# Mutations in a minibinder against a cyanobacterial ferritin-like protein

The target is a ferritin-like diiron domain-containing protein from unclassified Cyanobacteriota.

Target sequence: MPTGTRVQEVVSNLEYDWLTVMHNKAEAIQAYDKYMQDARDANSQECVDLFTQLKQTEMEQIQEIRKHLMKTMSQS

Starting binder: DRRRRFRAPDGVEVEVTPDYTEARFRGDRPAAVEAAILFFEARVLDGYPSDLTITAAAEGRVDVTVEVDDPSVDERTVLRSLAELGAEPVD

Folding the sequences together gives this model.
């Protein structure tokens, strides 16, 4: 979750929402690294593989949000 | 302790705290936001819990701050990420 001071004249509400989504996805990535270790400890390669796929999906979505923000911020 | 300074592409100024837990990217809104998000992505991929915030700076510029919530963050990983962004030390 983004923290600290937010000034409306710096970002729009929609831009802030996208940054918030990005931050939530980054937190999920951190959690999946921990969950993959738990899956290894449980000898479940299937769960390791699924958490790995979930992590990759989150990272790809962060990159798409960045590309979107760069397009829209460059137009303003 | 003195903050470490870098200059990144598109006129972005970067300051990093001596313990490497905080990097501030100052510049025009698109350039500073992009550099900070790329740096944030790298911190996350390196396994560090991180936060990104944006505030106003002088003359219509912005400050985008990336803070690592882990005191064990390693100088080498931070410097590598800055170099990959094209940021060069300023003395």
């Amino acid at each position: 979750m983004p923290t600290g001071t937010r000034v409306q004249e710096v970002v729009s509400n929609l831009e802030y929402d996208w940054l918030t989504v990005m931050h939530n996805k980054a937190e999920a990535i951190q959690a999946y690294d921990k969950y993959m270790q738990d899956a290894r400890d449980a000898n479940s390669q299937e769960c390791v593989d699924l958490f790995t796929q979930l992590k990759q999906t989150e990272m790809e979505q962060i990159q798409e949000i960045r590309k979107h923000l760069m397009k829209t911020m460059s137009q303003s | 302790d003195r903050r470490r300074r870098f200059r990144a592409p598109d006129g972005v100024e970067v300051e990093v705290t001596p313990d490497y837990t905080e990097a501030r990217f100052r510049g025009d809104r698109p350039a500073a936001v992009e550099a900070a998000i790329l740096f944030f992505e790298a911190r996350v991929l390196d396994g560090y819990p991180s936060d990104l915030t944006i505030t106003a700076a002088a003359e219509g510029r912005v400050d985008v701050t990336v803070e690592v919530d882990d005191p064990s963050v390693d100088e080498r990983t931070v410097l590598r990420s800055l170099a990959e962004l094209g940021a060069e030390p300023v003395d």

All structures and binding effects described here are predicted by computation rather than measured in a laboratory.

## I37L/D51S

The binder's helical Ile37 lies against the target's Met22 and Arg66, while Asp51, on a strand, grazes the target's Met1 and His23. Per the model, I37L/D51S probably enhances recognition of the target, and it becomes the running best.

Leu37 keeps the same partners, Ser51 only brushes His23, and the binder's Phe40 loses contact with that histidine. The contacts show no clear gain, but leucine suits a helix better than β-branched isoleucine, which may contribute.

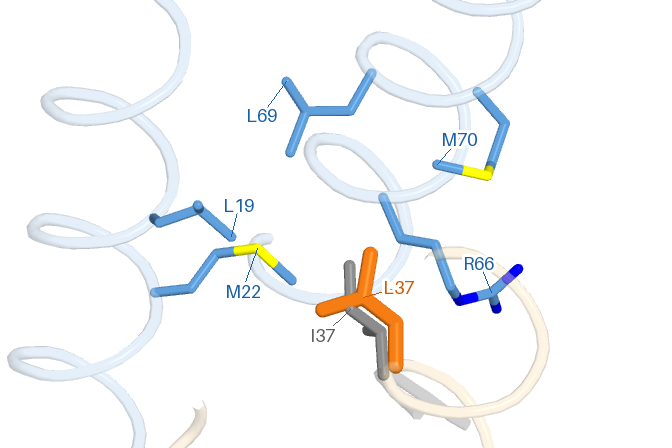
I37L beside the target's Leu19, Met22, Arg66, Leu69 and Met70, with the old side chain gray, the new one orange and target residues blue. The close-ups each come from a single predicted structure, whose polar contacts are dashed; only those that persist from model to model count as bonds in the text.

## L38I/F40L/L52P

In the binder's helix, Leu38 rests on the target's Arg66 and Phe40 on its Ala26, while strand residue Leu52 makes a backbone hydrogen bond to the target's His23. Under L38I/F40L/L52P, the interface is predicted to become much weaker.

The mutant has no reliable bound arrangement. Proline lacks an amide hydrogen and tends to disrupt strands, making it a natural suspect, though either helix mutation could also spoil the fit.

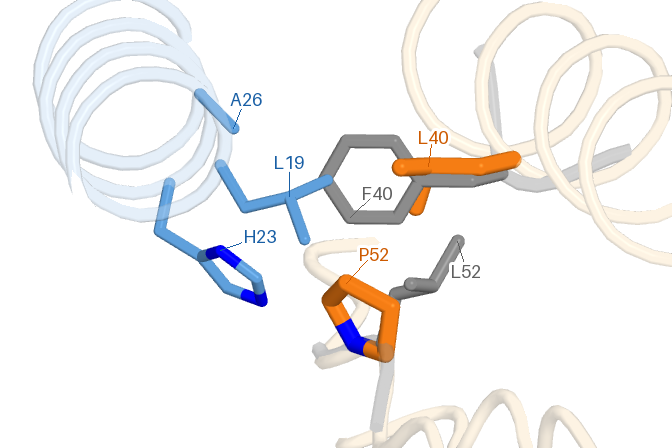
L52P and F40L laid onto the earlier design's pose, with the target's Leu19, His23 and Ala26.

## P30A/S50V

The binder's Pro30, early in the helix, skims the target's Met70, Met73 and Ser74, and Ser50 skims the target's His23. The P30A/S50V mutant is expected to gain affinity, and both mutations are carried forward.

Ala30 settles against Met73, and the binder's Arg29 gains a hydrogen bond to the target's Ser76. Val50 has no lasting target contact. Alanine may let the helix sit closer, while valine may stabilize its strand.

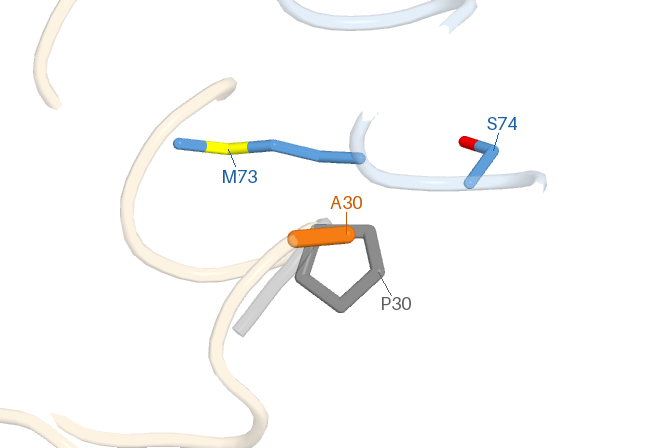
P30A near the target's Met73 and Ser74.

## E41D/L45F/A56N

The binder's Glu41 lies along the target's Met59, Ile62 and Arg66 and forms a salt bridge with the arginine. Leu45 has no steady partner, and Ala56, on a strand, meets the target's Thr5. For this binder, E41D/L45F/A56N is predicted to hinder binding severely.

The complex cannot be modelled with confidence. Aspartate keeps the charge but shortens the reach, which could undermine the packing, although the other mutations may share the blame.

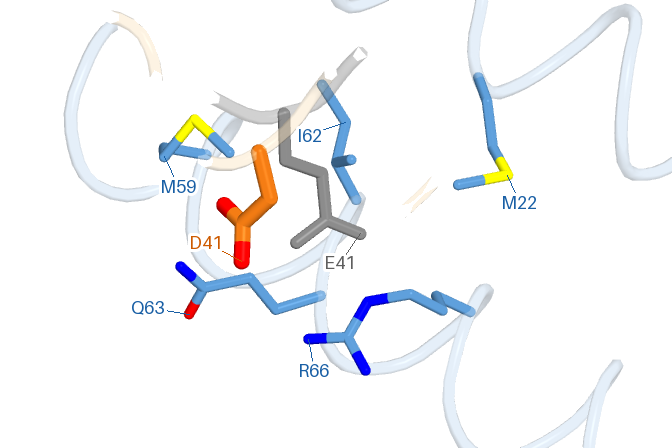
E41D laid onto the earlier design's pose, with the target's Met22, Met59, Ile62, Gln63 and Arg66.

## E34M/T55S/A56M

The binder's helical Glu34 leans on the target's Met70. On the strand, Thr55 brushes the target's Val10 and Ala56 meets its Thr5. Carrying E34M/T55S/A56M, the binder is predicted to bind far less well than the running best.

Met34 adds the target's Ser74, Ser55 still brushes Val10, and Met56 shifts to Val10. The binder's Leu37, Leu38 and Phe40 gain contacts, but its Val33 loses Met70 and its Glu41 loses the target's Met59 and Ile62. The helix may be settling into a poorer position.

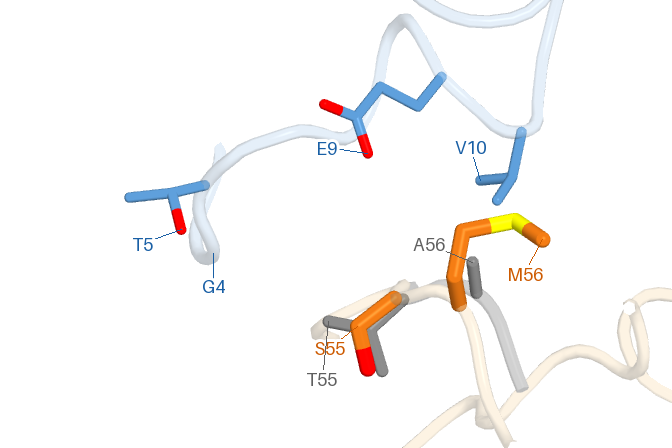
A56M and T55S with the target's Gly4, Thr5, Glu9 and Val10.

## T55H/A56Y

Rings replace the binder's Thr55, which grazes the target's Val10, and Ala56, which sits against the target's Thr5. The computed verdict on T55H/A56Y is strongly detrimental.

His55 finds no stable partner. Tyr56 lies against Val10, while the binder's Ile54 loses it, suggesting that the added bulk displaces existing packing.

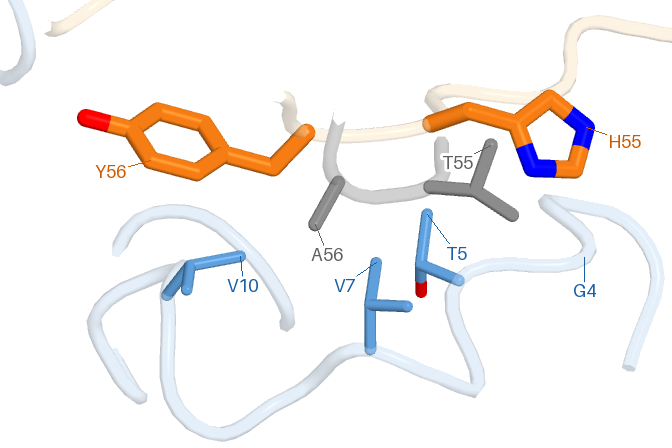
A56Y and T55H with the target's Gly4, Thr5, Val7 and Val10.

## E41D/V44S

The binder's Glu41 contacts the target's Met59, Ile62 and Arg66, and Val44, a helical turn later, covers the target's Ala26 and Ile29. Per the model, E41D/V44S probably impairs recognition of the target severely.

Asp41 retains the salt bridge to Arg66 but none of the packing, and Ser44 only grazes the target's Ala26, Ile29 and Gln30. The binder's Leu52 also loses its hydrogen bond to the target's His23. Charge pairing apparently cannot make up for lost nonpolar contact.

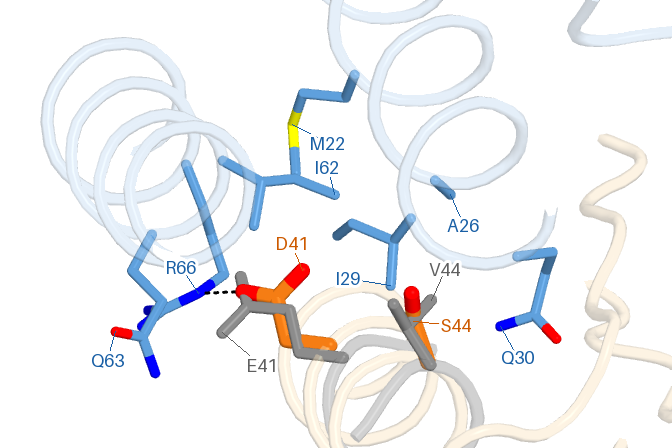
E41D and V44S with the target's Met22, Ala26, Ile29, Gln30, Ile62, Gln63 and Arg66.

## R2P/V33I/T55E

The binder's Arg2 is in a loop with no steady target contact, helical Val33 sits against the target's Met70 and Met73, and Thr55 brushes the target's Val10. Under R2P/V33I/T55E, the interface is predicted to become neither stronger nor weaker, so the running best stands.

Ile33 keeps both methionines, Pro2 stays uninvolved, and Glu55 grazes the target's Thr5 and Val10. The binder's Glu41 gains the target's Gln63, while its Leu52 loses the bond to His23. The methionines seem flexible enough to accommodate isoleucine.

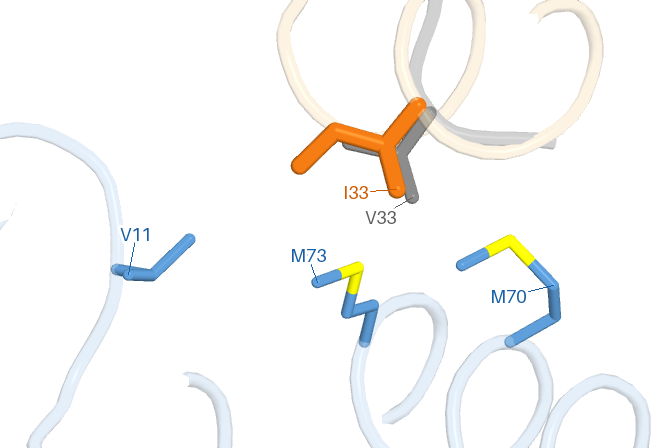
V33I with the target's Val11, Met70 and Met73.

## L38M/E41I

The binder's Leu38 and Glu41 both rest on the target's Arg66, with Glu41 supplying the salt bridge and also touching the target's Met59 and Ile62. The L38M/E41I mutant is expected to lose affinity and is set aside.

Met38 makes only glancing contact with Arg66. Ile41 fits among the target's Met22, Ile62, Gln63 and Arg66 but cannot pair with a charge. The arginine probably needs an acidic partner as well as nonpolar cover.

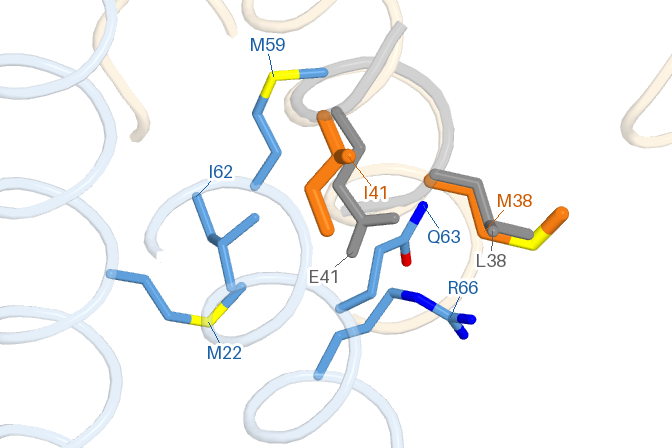
E41I and L38M with the target's Met22, Met59, Ile62, Gln63 and Arg66.

## L37I/A56M

The binder's Leu37, now touching the target's Leu19, Met22 and Arg66, reverts to isoleucine, and methionine replaces Ala56 beside the target's Thr5. For this binder, L37I/A56M is predicted to hinder binding greatly.

Ile37 loses Met22, and Met56 reaches the target's Glu9 and Val10. The binder's Glu41 trades the target's Met59 for Gln63. Leucine's shape may fit better, but A56M also appears in an earlier large predicted loss, so the reversion cannot be singled out.

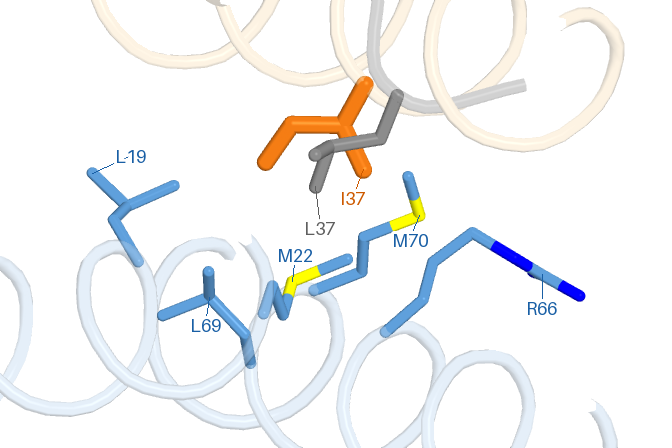
L37I with the target's Leu19, Met22, Arg66, Leu69 and Met70.

## L38N/A56S

Polar residues replace the binder's Leu38, against the target's Arg66, and Ala56, against its Thr5. Carrying L38N/A56S, the binder is much impaired in predicted binding relative to the running best.

Asn38 still lies against Arg66 and adds a hydrogen bond to it, while Ser56 just reaches the target's Val10. The binder's Glu41 trades the target's Met59 and Ile62 for Gln63, and its Leu52 loses the bond to His23. The new hydrogen bond seems a poor exchange for these contacts.

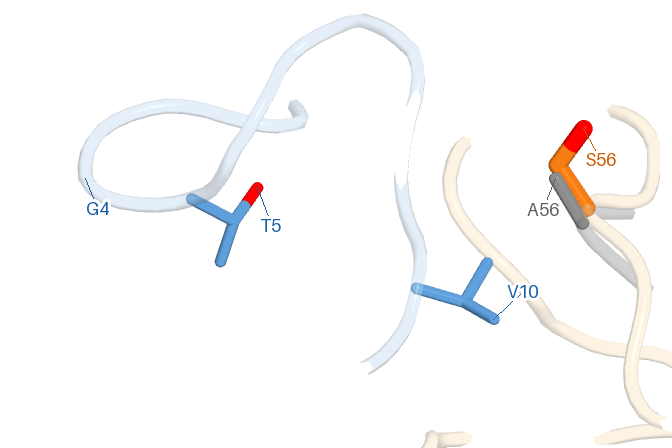
A56S with the target's Gly4, Thr5 and Val10.

## A30G/E34D

The binder's Ala30 touches the target's Met73, and Glu34 its Met70. The computed verdict on shortening both through A30G/E34D is detrimental.

Gly30 only skims the target's Met73 and Ser74, while Asp34 keeps Met70. Neighboring contacts rearrange, with the binder's Val33 losing Met70 and its Leu37 losing the target's Arg66. Both new residues favor helices less than the old ones, which may loosen this segment.

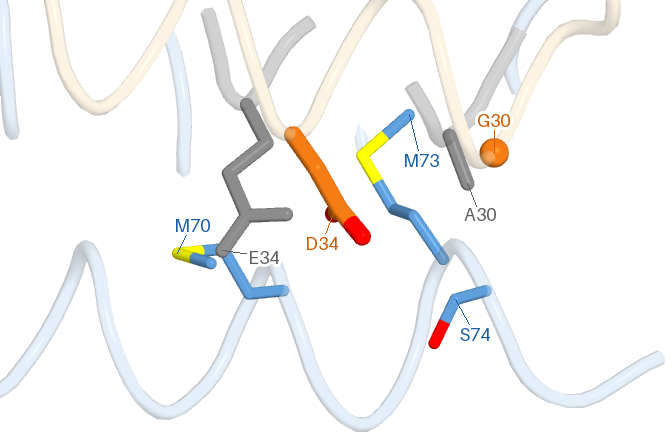
A30G and E34D with the target's Met70, Met73 and Ser74.

## R29K/A30K

The binder's Arg29 forms a salt bridge with the target's Glu15 and a hydrogen bond with its Ser76, while Ala30 touches the target's Met73. Per the model, R29K/A30K probably leaves recognition of the target intact, and the running best is retained.

Lys29 preserves the salt bridge, lies against the target's Val11, Met73 and Ser74, and hydrogen-bonds to its Ser74 and the Val10 backbone. Lys30 bonds to the target's Met70 backbone. Ordering flexible lysines and removing their water may cancel what these contacts offer.

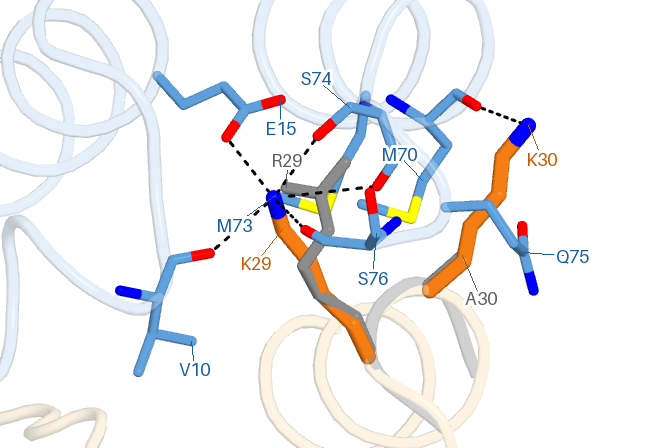
R29K and A30K with the target's Val10, Glu15, Met70, Met73, Ser74, Gln75 and Ser76.

## D1S/L45F/T55E

Neither the binder's terminal Asp1 nor its helical Leu45 holds a steady target contact, and Thr55 grazes the target's Val10. Under D1S/L45F/T55E, the interface is predicted to become stronger, making this mutant the running best.

Phe45 reaches the target's Met59 and Gln63, and the binder's Glu41 shifts from Met59 to Gln63. Ser1 makes no contact, and Glu55 only grazes Val10. The ring is the likeliest contributor, though it is not tested alone. Its presence here also suggests that the earlier E41D/L45F/A56N loss owes more to the other mutations.

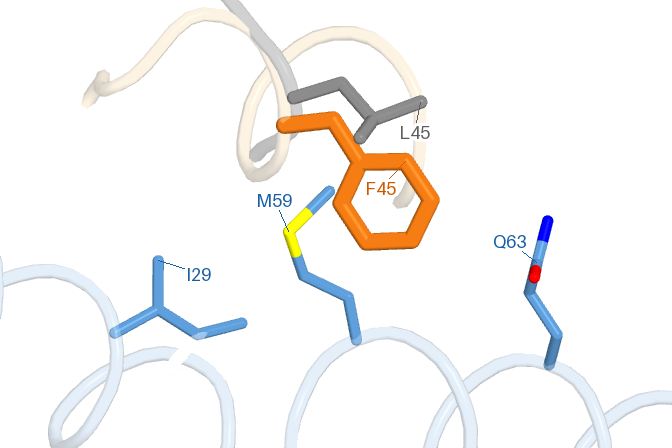
L45F with the target's Ile29, Met59 and Gln63.

## A56F/V62T

The binder's Ala56 now brushes the target's Arg6 and Val10, and Val62, on the next strand, rests against Val10. The A56F/V62T mutant is predicted to lose affinity.

Phe56 presses against Val10, while Thr62 keeps only a faint contact. Threonine resembles valine in shape, but its hydroxyl probably suits this nonpolar partner poorly, and the ring may crowd the site.

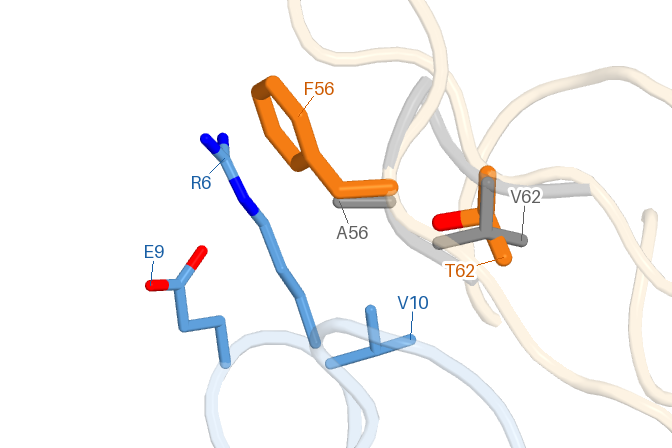
A56F and V62T with the target's Arg6, Glu9 and Val10.

## E41Y/P49E

The binder's Glu41 lies along the target's Ile62, Gln63 and Arg66, pairing with the arginine's charge, and loop residue Pro49 rests on the target's Gln30. For this binder, E41Y/P49E is expected to hinder binding badly.

Tyr41 contacts the target's Met22 and Ile62 and hydrogen-bonds to the Met22 backbone, but gives up Arg66. Glu49 only skims Gln30, and the binder's Gly47 loses its backbone hydrogen bond to it. Removing proline may relax the loop, compounding the loss of the salt bridge.

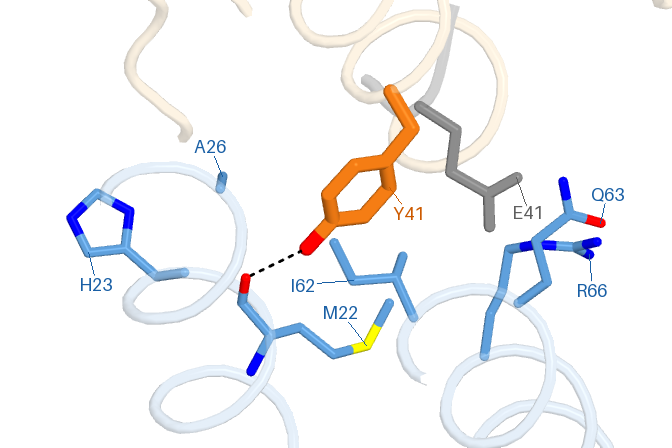
E41Y with the target's Met22, His23, Ala26, Ile62, Gln63 and Arg66.

## V33I/F45L/E55L

The binder's Val33 meets the target's Met70 and Met73, Phe45 covers its Met59 and Gln63, and Glu55 brushes its Val10. Carrying V33I/F45L/E55L, the binder is modelled as binding less well than the running best.

Ile33 keeps only Met73, and Leu55 moves onto the target's Gly4 and Thr5. Leu45 retains both partners, but the binder's Glu41 loses the target's Ile62. Since V33I is tolerated earlier, the smaller surface at position 45 or the change at 55 seems the likelier cause.

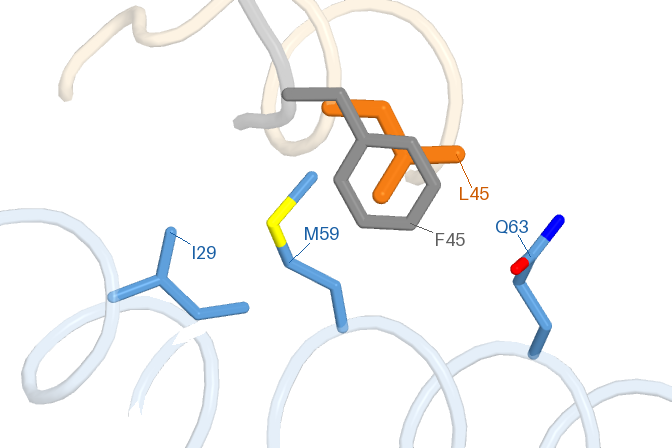
F45L with the target's Ile29, Met59 and Gln63.

## R29F/E34Y

The binder's Arg29 pairs with the target's Glu15 and hydrogen-bonds to its Val10 backbone, while Glu34 leans on the target's Met70. The computed verdict on R29F/E34Y is highly detrimental.

Phe29 lies against the target's Val11, Glu15 and Met73 but can form neither polar interaction, and Tyr34 keeps Met70. The binder's Leu37 loses the target's Met22, and its Ile54 moves from Val10 to Leu19. Covering Glu15 without balancing its charge is probably costly.

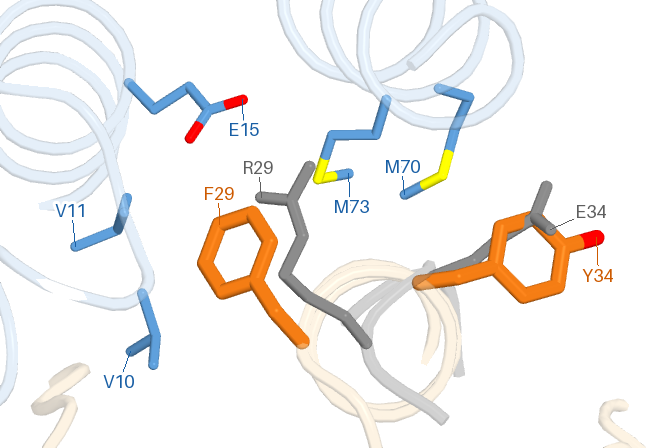
R29F and E34Y with the target's Val10, Val11, Glu15, Met70 and Met73.

## What the target wants from a binder

The best design overall combines D1S/P30A/I37L/L45F/S50V/D51S/T55E. It is predicted to bind far better than the starting binder, through a confidently modelled interface.

Final binder: SRRRRFRAPDGVEVEVTPDYTEARFRGDRAAAVEAALLFFEARVFDGYPVSLTIEAAAEGRVDVTVEVDDPSVDERTVLRSLAELGAEPVD

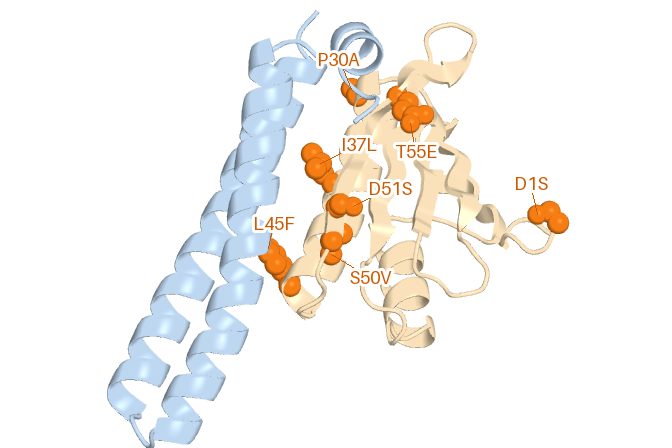
The final complex, with the target pale blue, the binder pale orange and side chains that differ from the start as orange spheres.

The predictions favor a helix with a largely nonpolar face, secured by salt bridges. Binder position 29 calls for arginine or lysine opposite the target's Glu15. Position 41 favors glutamate, long enough to lie against the target's Ile62 and Gln63 while pairing with Arg66.

On that helix, the binder's Ala30, Val33 and Glu34 cover the target's Met70 and Met73. Leucines at 37 and 38 meet the target's Arg66, with Leu37 also reaching Leu19 and Met22. The binder's Phe40 and Val44 cover the target's Ala26, Val44 extends to Ile29, and Phe45 reaches Met59 and Gln63. Beyond the helix, the binder's Gly47, Tyr48 and Pro49 hold the target's Gln30 through backbone hydrogen bonds and packing, while nonpolar Ile54 and Val62 rest on the target's Val10.

Because the mutations come in groups, individual preferences remain inferences. The predictions argue against removing either salt bridge, shortening Glu41 or Glu34, putting polar residues at binder positions 38, 44 or 62, and placing proline in the strand at 52. They favor keeping the binder's Ala56, since every mutant that replaces it, even with serine, fares worse. Added contacts do not reliably improve predicted binding, especially when existing packing is lost in exchange.